A protein surface rich in amides, hydroxyls and charges poses a chemical problem: a binder must displace water from these groups and offer suitable partners in return. The site considered here spreads across helix, strand and loop on a Bacillota phosphonate metabolism protein of the transferase hexapeptide repeat family. The binder is a nanobody, numbered sequentially along its chain. All structures are computed models, and all outcomes are predictions drawn from them rather than measurements.

Target sequence: MKLTKEVTIGQDVVLKQTVFSIYNKVGAHSVIENSSFGKYSYCEPYGMIQNTIIHSFVDIARNVRIGATQHPLHRPTTHHITYRRRMYDVANSDDEEFFAQRRGRITEIGHDVWIGHGAIIEAGIQIGNGAVVGSGAVVTHDVPPYAIVAGVPAKILRFRFDREQIAQLLRIAWWDWDDAVFRSRIDDFSLDIDSFIRKYRKG

Starting nanobody: QLQLVESGGGLVQAGGSLRLSCTASGSTIQMGWFRQGPGKEREFVASINVFFGNTYYVDSVKGRFTISRDNAKNTLYLQMNSLKSEDTAVYYCAAIPRISRSGGFHWGKGTRVTVSS

Structure prediction before any mutation:
């Protein structure tokens, strides 16, 4: 398979109000709604993603759920009858303010993130640049840049790099390089991290 | 603390037009307009996602109202055309701040629109 500047869409994908960049792939049987993909970001089959900003260079494995919607915990009932009122014939209109707020609870997946097979990311979560979400993890809180999280609920296991290395990578922000520049530097992404930082650090 | 300042309300004859504005003091991820008519509950009118640019409208205003945003001025607009008497309401600017992702909408003080026949 060869990706292009146009999104590659697998079999039986459902897309609603979703924006793409270059070199994107949406795996078969995925459902994507009210979301965006930055350059070089993709998801494998059976994804369910909604109300999510996916930045650049994101790897999303198979069977990942991002932006899992929540029910109202502070109402007398959590049942969706209070906002899907027409479905149950209890009003002539739904709770449109509730749905507007739900659509605005944006989940954000930072640059260079890897989300493992079967992970669940709750709505409104921020996954920091360079973070890793382990297979099967249930992420219920924000994840710092370059953290590796796993488990149910997900906890930080460690960081990919030390604090100074992370600070330098965030300043370099290689994901913001123009595409021609990025492509010309591709071999440098096989360097060890200290060599890469030494070559590109600012100041 | 996110501040929202509405303007552009006033008295207009049925069939006329008004343009509402709302300037936000900080970064937002979603902005919108709600309204509350006399003796009525507040209702959703329109929203725009700041990053995606996609828009949503309540059915009663589709084709007549247009929501838009000027990113450079951090200003939200509602162009209201073909106004009807039932559009009479206080219009509230609302936003979800980018910094606070756990909260609901933050609200402006509102601007009154009166549509006379």
């Amino acid at each position: 398979m060869k990706l292009t500047k146009e999104v590659t869409i697998g079999q039986d994908v459902v897309l609603k109000q979703t924006v793409f960049s270059i070199y994107n792939k949406v795996g078969a049987h995925s459902v994507i709604e009210n979301s965006s993909f930055g350059k070089y970001s993709y998801c494998e089959p059976y994804g369910m993603i909604q109300n999510t900003i996916i930045h650049s260079f994101v790897d999303i494995a198979r069977n990942v759920r991002i932006g899992a919607t929540q029910h109202p915990l502070h109402r007398p009932t959590t049942h969706h009858i209070t906002y899907r009122r027409r479905m149950y014939d209890v009003a002539n209109s739904d709770d449109e303010e509730f749905f507007a707020q739900r659509r605005g609870r944006i989940t954000e997946i930072g640059h260079d993130v890897w989300i493992g097979h079967g992970a669940i990311i709750e709505a409104g979560i921020q996954i920091g640049n360079g973070a890793v979400v382990g297979s099967g993890a249930v992420v219920t809180h924000d994840v710092p840049p370059y953290a590796i999280v796993a488990g149910v609920p997900a906890k930080i296991l460690r960081f990919r790099f030390d604090r100074e290395q992370i600070a330098q990578l965030l300043r370099i922000a290689w994901w913001d390089w123009d595409d021609a520049v990025f492509r010309s530097r591709i071999d440098d992404f096989s360097l060890d991290i200290d060599s890469f930082i030494r070559k590109y650090r600012k100041g | 603390q996110l501040q929202l300042v509405e303007s552009g309300g006033g008295l207009v004859q049925a069939g006329g037009s008004l343009r509402l504005s709302c300037t936000a003091s900080g970064s937002t991820i979603q902005m919108g307009w709600f309204r509350q008519g006399p003796g009525k509950e507040r209702e959703f009118v329109a929203s725009i996602n700041v990053f995606f640019g996609n828009t949503y409208y309540v059915d009663s205003v589709k084709g007549r109202f247009t929501i838009s945003r000027d990113n450079a001025k951090n200003t939200l607009y509602l162009q209201m055309n073909s106004l009807k008497s039932e559009d009479t309401a206080v219009y509230y600017c609302a936003a979800i701040p980018r910094i606070s992702r756990s909260g609901g909408f933050h609200w402006g003080k509102g601007t009154r629109v009166t549509v006379s026949s």

Each step is compared with the template, the best design so far.

The first step pairs F52L with Y56E and ranks lower. In the template, binder F52 rests against target N34, S35 and S36, and binder Y56 against target R103. The variant loses both rings and has no reliable pose, so the two effects cannot be separated.

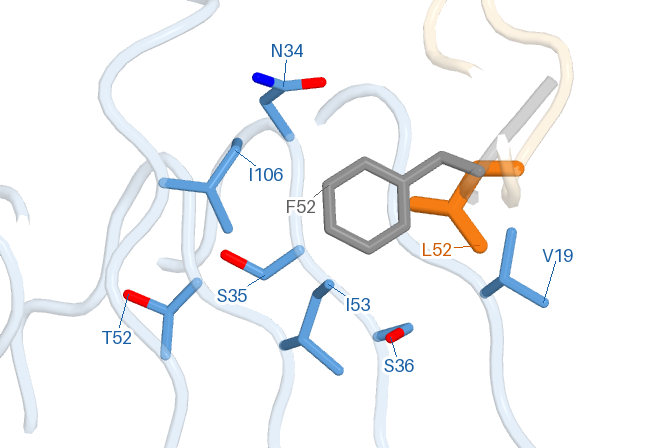
F52L overlaid on the template pose near target N34, S35 and S36, with the old side chain gray, the new one orange and target residues blue. Here and below, any dashes link polar atoms that lie close in one sampled model; the discussion ignores those that don't recur across predictions.

F105Y is predicted to impair binding. The binder's phenylalanine lies against A100 and Q101 on a target helix. An added hydroxyl may be poorly accommodated there, although the tyrosine cannot be placed with confidence.

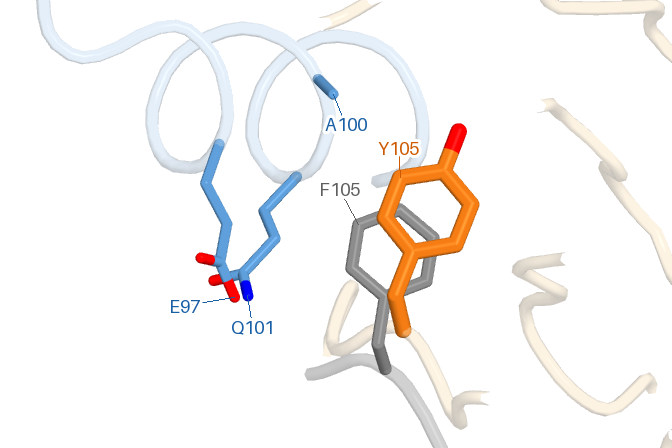
F105Y beside target E97, A100 and Q101.

N49L with G104H is computed to be unfavorable. Binder N49 only grazes target I106, as binder G104 does target Q101. These marginal contacts do not explain the loss, and the variant's placement is uncertain.

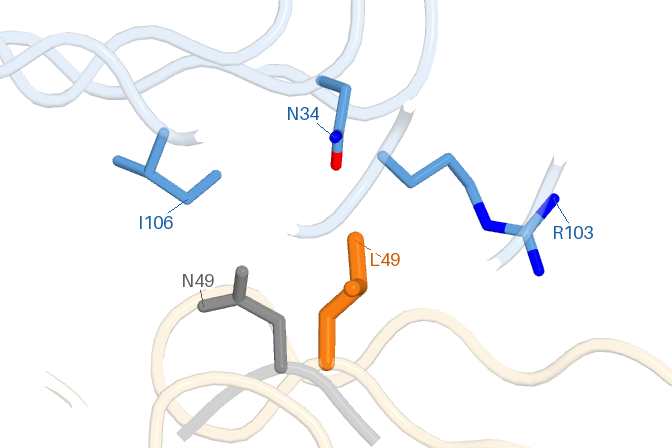
N49L near target N34, R103 and I106.

With F51A and N54D, predicted binding is reduced. Binder F51 covers target I53, while binder N54 brushes target Q17 and N34. No dependable complex emerges, and either the lost hydrophobic cover or the new charge could be responsible.

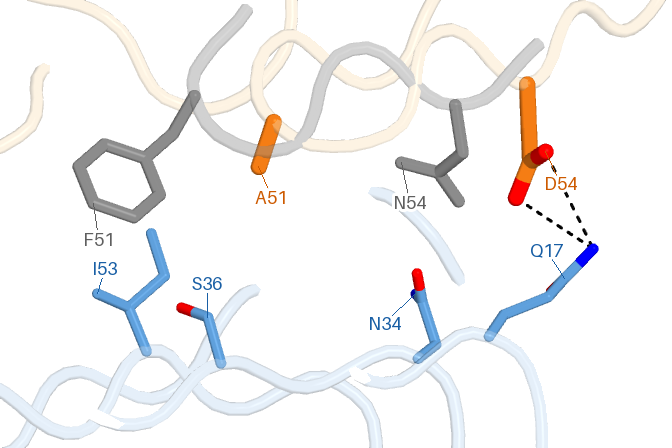
F51A and N54D with target Q17, N34, S36 and I53.

Combining F52D and I96Q gives a poorer predicted binder. The template sets its F52 ring against target N34 through S36 and its I96 against target G104. Both nonpolar side chains become polar, but without a trustworthy pose or separate substitutions, neither can be singled out.

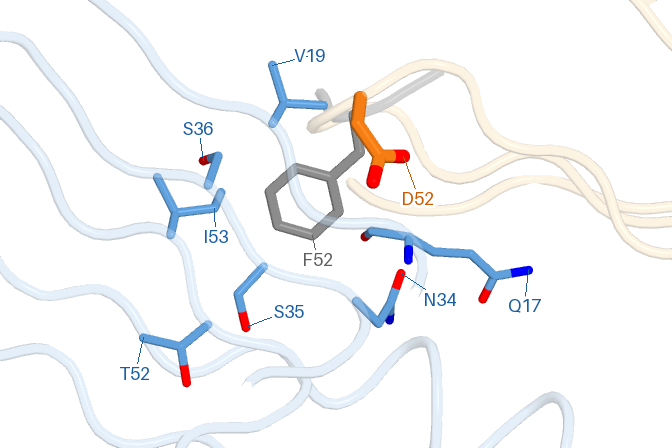
F52D overlaid on the template pose near target V19, N34, S35 and S36.

Y56V ranks lower. The binder's tyrosine offers a broad face to target R103, a common arrangement between aromatic rings and arginine. Valine's contacts are unresolved, but like the earlier glutamate it lacks that face, which suggests the ring is useful.

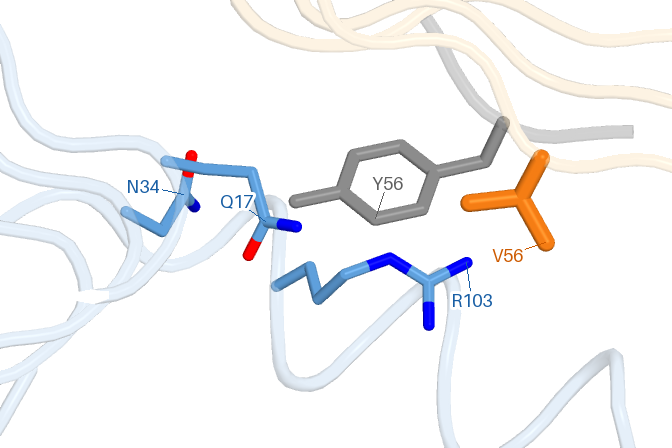
Y56V near target Q17, N34 and R103.

N49E together with F105W is predicted to impair binding. A charge replaces an amide at the edge of target I106, and a larger ring replaces the one against target A100 and Q101. Charge burial or crowding could contribute, but the modelled complex is too uncertain to say.

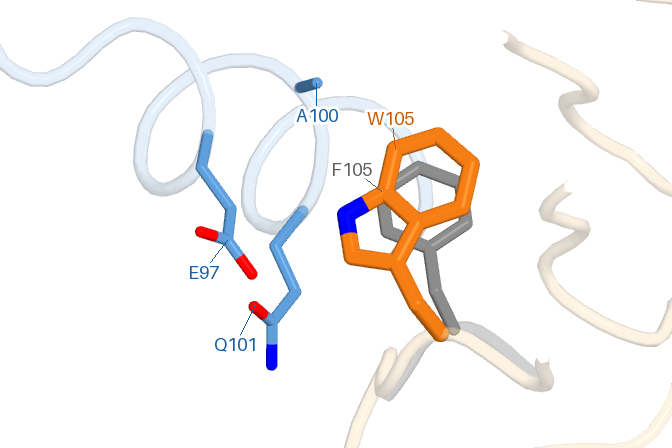
F105W beside target E97, A100 and Q101.

The pair F52Y and R101S is computed to be unfavorable. It adds a hydroxyl to the ring facing target N34 through S36, and removes an arginine that touches target Q126 and hydrogen-bonds to the backbone of target G124. Neither replacement can be located reliably.

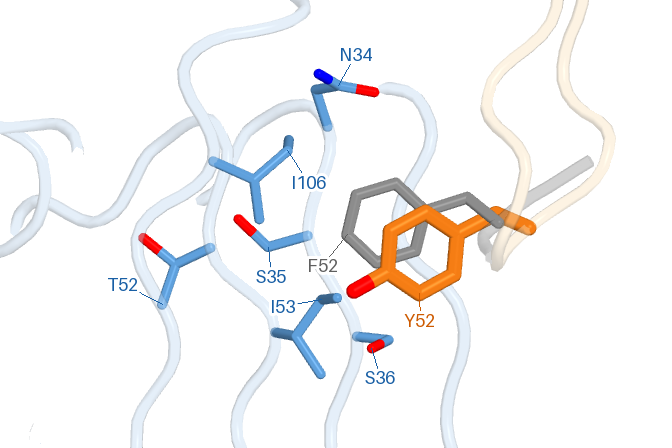
F52Y overlaid on the template pose near target N34, S35 and S36.

R101S alone also reduces predicted binding, so the preceding loss need not come from the tyrosine. The pose is again uncertain, but serine is probably too short to reproduce the arginine's contacts with target G124 and Q126.

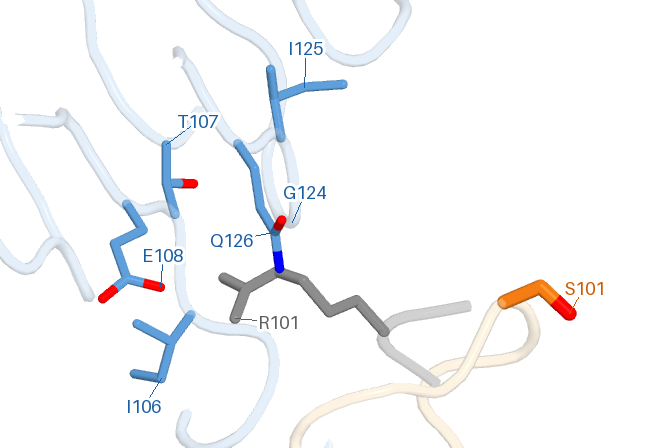
R101S overlaid on the template pose near target E108, G124 and Q126.

I96Q with R98N ranks lower. In the template, binder I96 lies against target G104, and binder R98 forms a salt bridge with target E108. A neutral asparagine cannot keep that charge pair, a plausible cost, though the variant has no settled pose and I96Q may contribute.

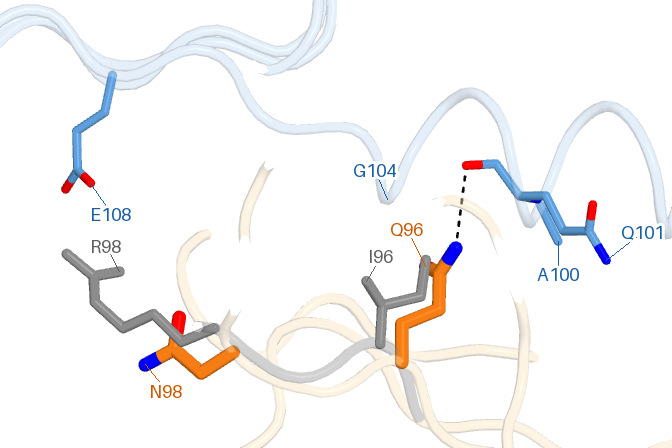
I96Q and R98N near target Q101, G104 and E108.

F105L yields a poorer predicted binder, with no dependable geometry. Leucine stays hydrophobic but gives up the flat ring against target A100 and Q101. Taken with the tyrosine result, this suggests that the helix surface prefers phenylalanine's particular shape. The starting design is still the template.

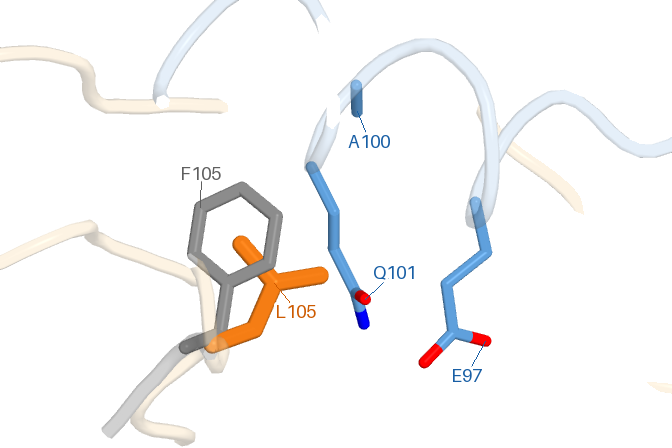
F105L beside target E97, A100 and Q101.

F52N is predicted to improve binding greatly and becomes the template. Where the ring lay across target N34, S35 and S36, the asparagine hydrogen-bonds to target N34 and touches target V19. Binder N54 also gains a hydrogen bond to the backbone of target Q17. A compact, neutral polar group apparently suits this patch. The similarly sized aspartate appeared in a lower-ranked variant, but it carried a charge and came with I96Q.

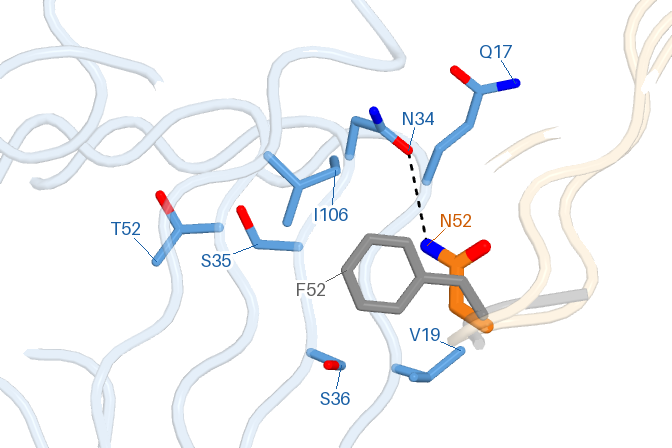
F52N among target Q17, V19, N34, S35 and S36.

R101W ranks far lower. In the current template, binder R101 leans on target I106, hydrogen-bonds to its backbone and pairs with target E108. Tryptophan has neither the charge nor the flexibility of arginine, which may explain why no convincing complex is found.

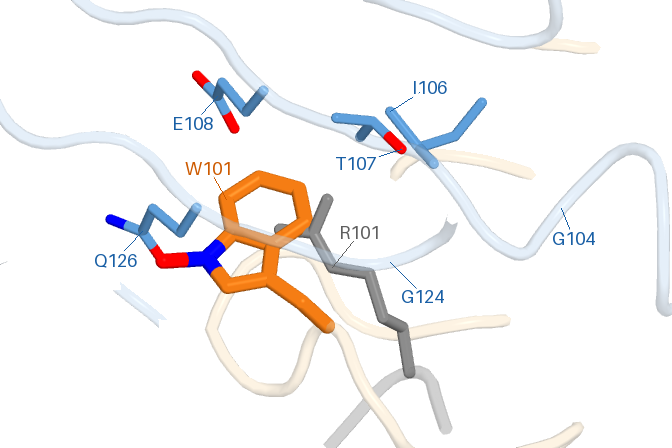
R101W near target I106, E108 and Q126.

With I29N and I99Y, predicted binding is improved, and both are carried forward. Binder N29 keeps the isoleucine's contact with target I106, while binder Y99 reaches target Q126 from a position that had no steady partner. Binder I96 adds contact with target Q101. Meanwhile, binder Y56 loses a hydrogen bond to target N34, and binder R101 loses its hydrogen bond to target I106 and salt bridge to target E108. The new packing may outweigh these losses, but neither substitution is tested alone.

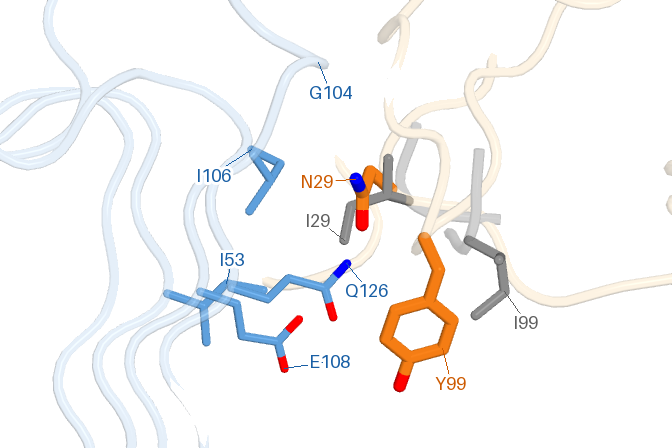
I29N and I99Y with target G104, I106 and Q126.

G104T in the binder leaves predicted binding essentially unchanged and is not kept. Threonine, like glycine, only skims target Q101. Binder R101 gains a backbone hydrogen bond with target R105, without evident benefit.

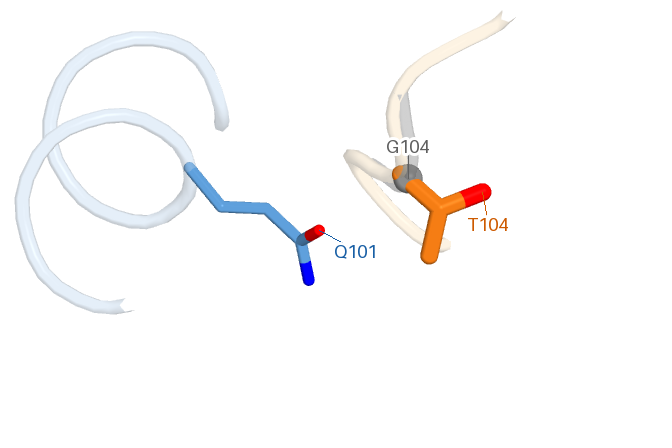
Binder G104T beside target Q101.

Q30L with N52T is computed to be favorable, and both enter the template. Binder L30 gives up glutamine's hydrogen bond to the backbone of target A100, but lies against target R103 as well as G104. Binder T52 keeps the target V19 contact and N34 hydrogen bond, and adds target S35, consistent with threonine offering both a methyl and a hydroxyl.

Nearby, binder N49 trades a hydrogen bond to target N34 for one to the backbone of target R103, and binder N54 gains one to target N34. Binder F105 picks up target E97, while binder F51 loses contact with target N34 and S36. The predicted gain belongs to the two substitutions jointly.

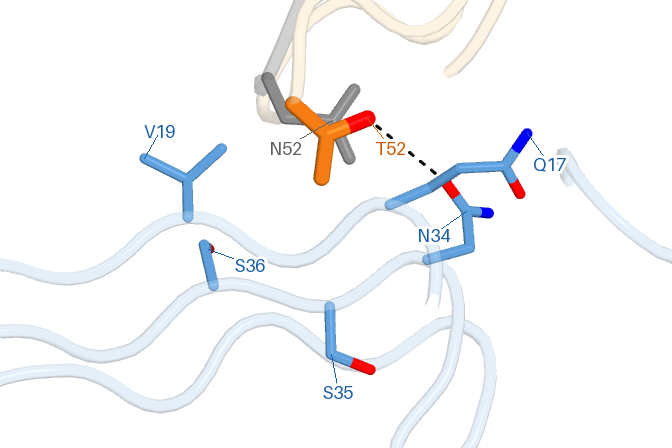
N52T among target Q17, V19, N34, S35 and S36.

The best design of the series carries I29N, Q30L, F52T and I99Y. It ranks far higher than the start, and its interface is modelled with confidence.

Final nanobody: QLQLVESGGGLVQAGGSLRLSCTASGSTNLMGWFRQGPGKEREFVASINVFTGNTYYVDSVKGRFTISRDNAKNTLYLQMNSLKSEDTAVYYCAAIPRYSRSGGFHWGKGTRVTVSS

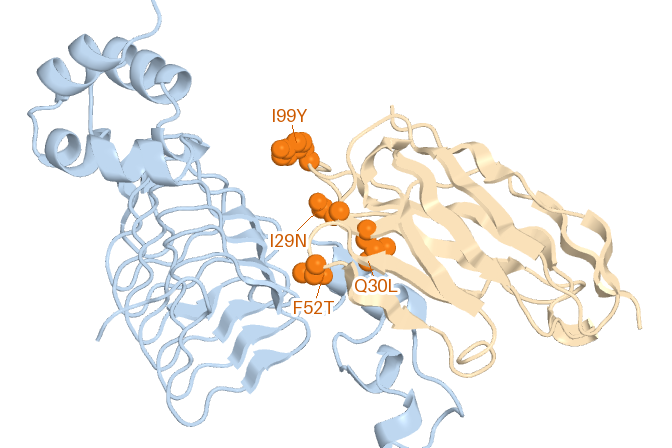
The final complex, with the target pale blue, the binder pale orange and side chains that differ from the start as orange spheres.

For this target, the predictions favor a small, neutral hydrogen-bonding side chain, asparagine or threonine, at binder position 52 facing target V19 and N34, supported by binder N54 bonding to target Q17 and N34. Along the target helix from E97 to G104, they favor nonpolar surfaces, supplied by binder L30, I96 and F105, with the clearest evidence for F105. Binder rings F51, Y56 and Y99 meet target I53, R103 and Q126, respectively.

Charges are matched in the final model: binder R98 pairs with target E108, and the untested binder R42 and D59 with target E97 and R86. Arginine is also preferred to serine or tryptophan at binder position 101, although its contacts shift between templates. Within the binder, the predictions argue against a bulky ring at position 52, removal of the ring at 56, and even conservative replacements for F105.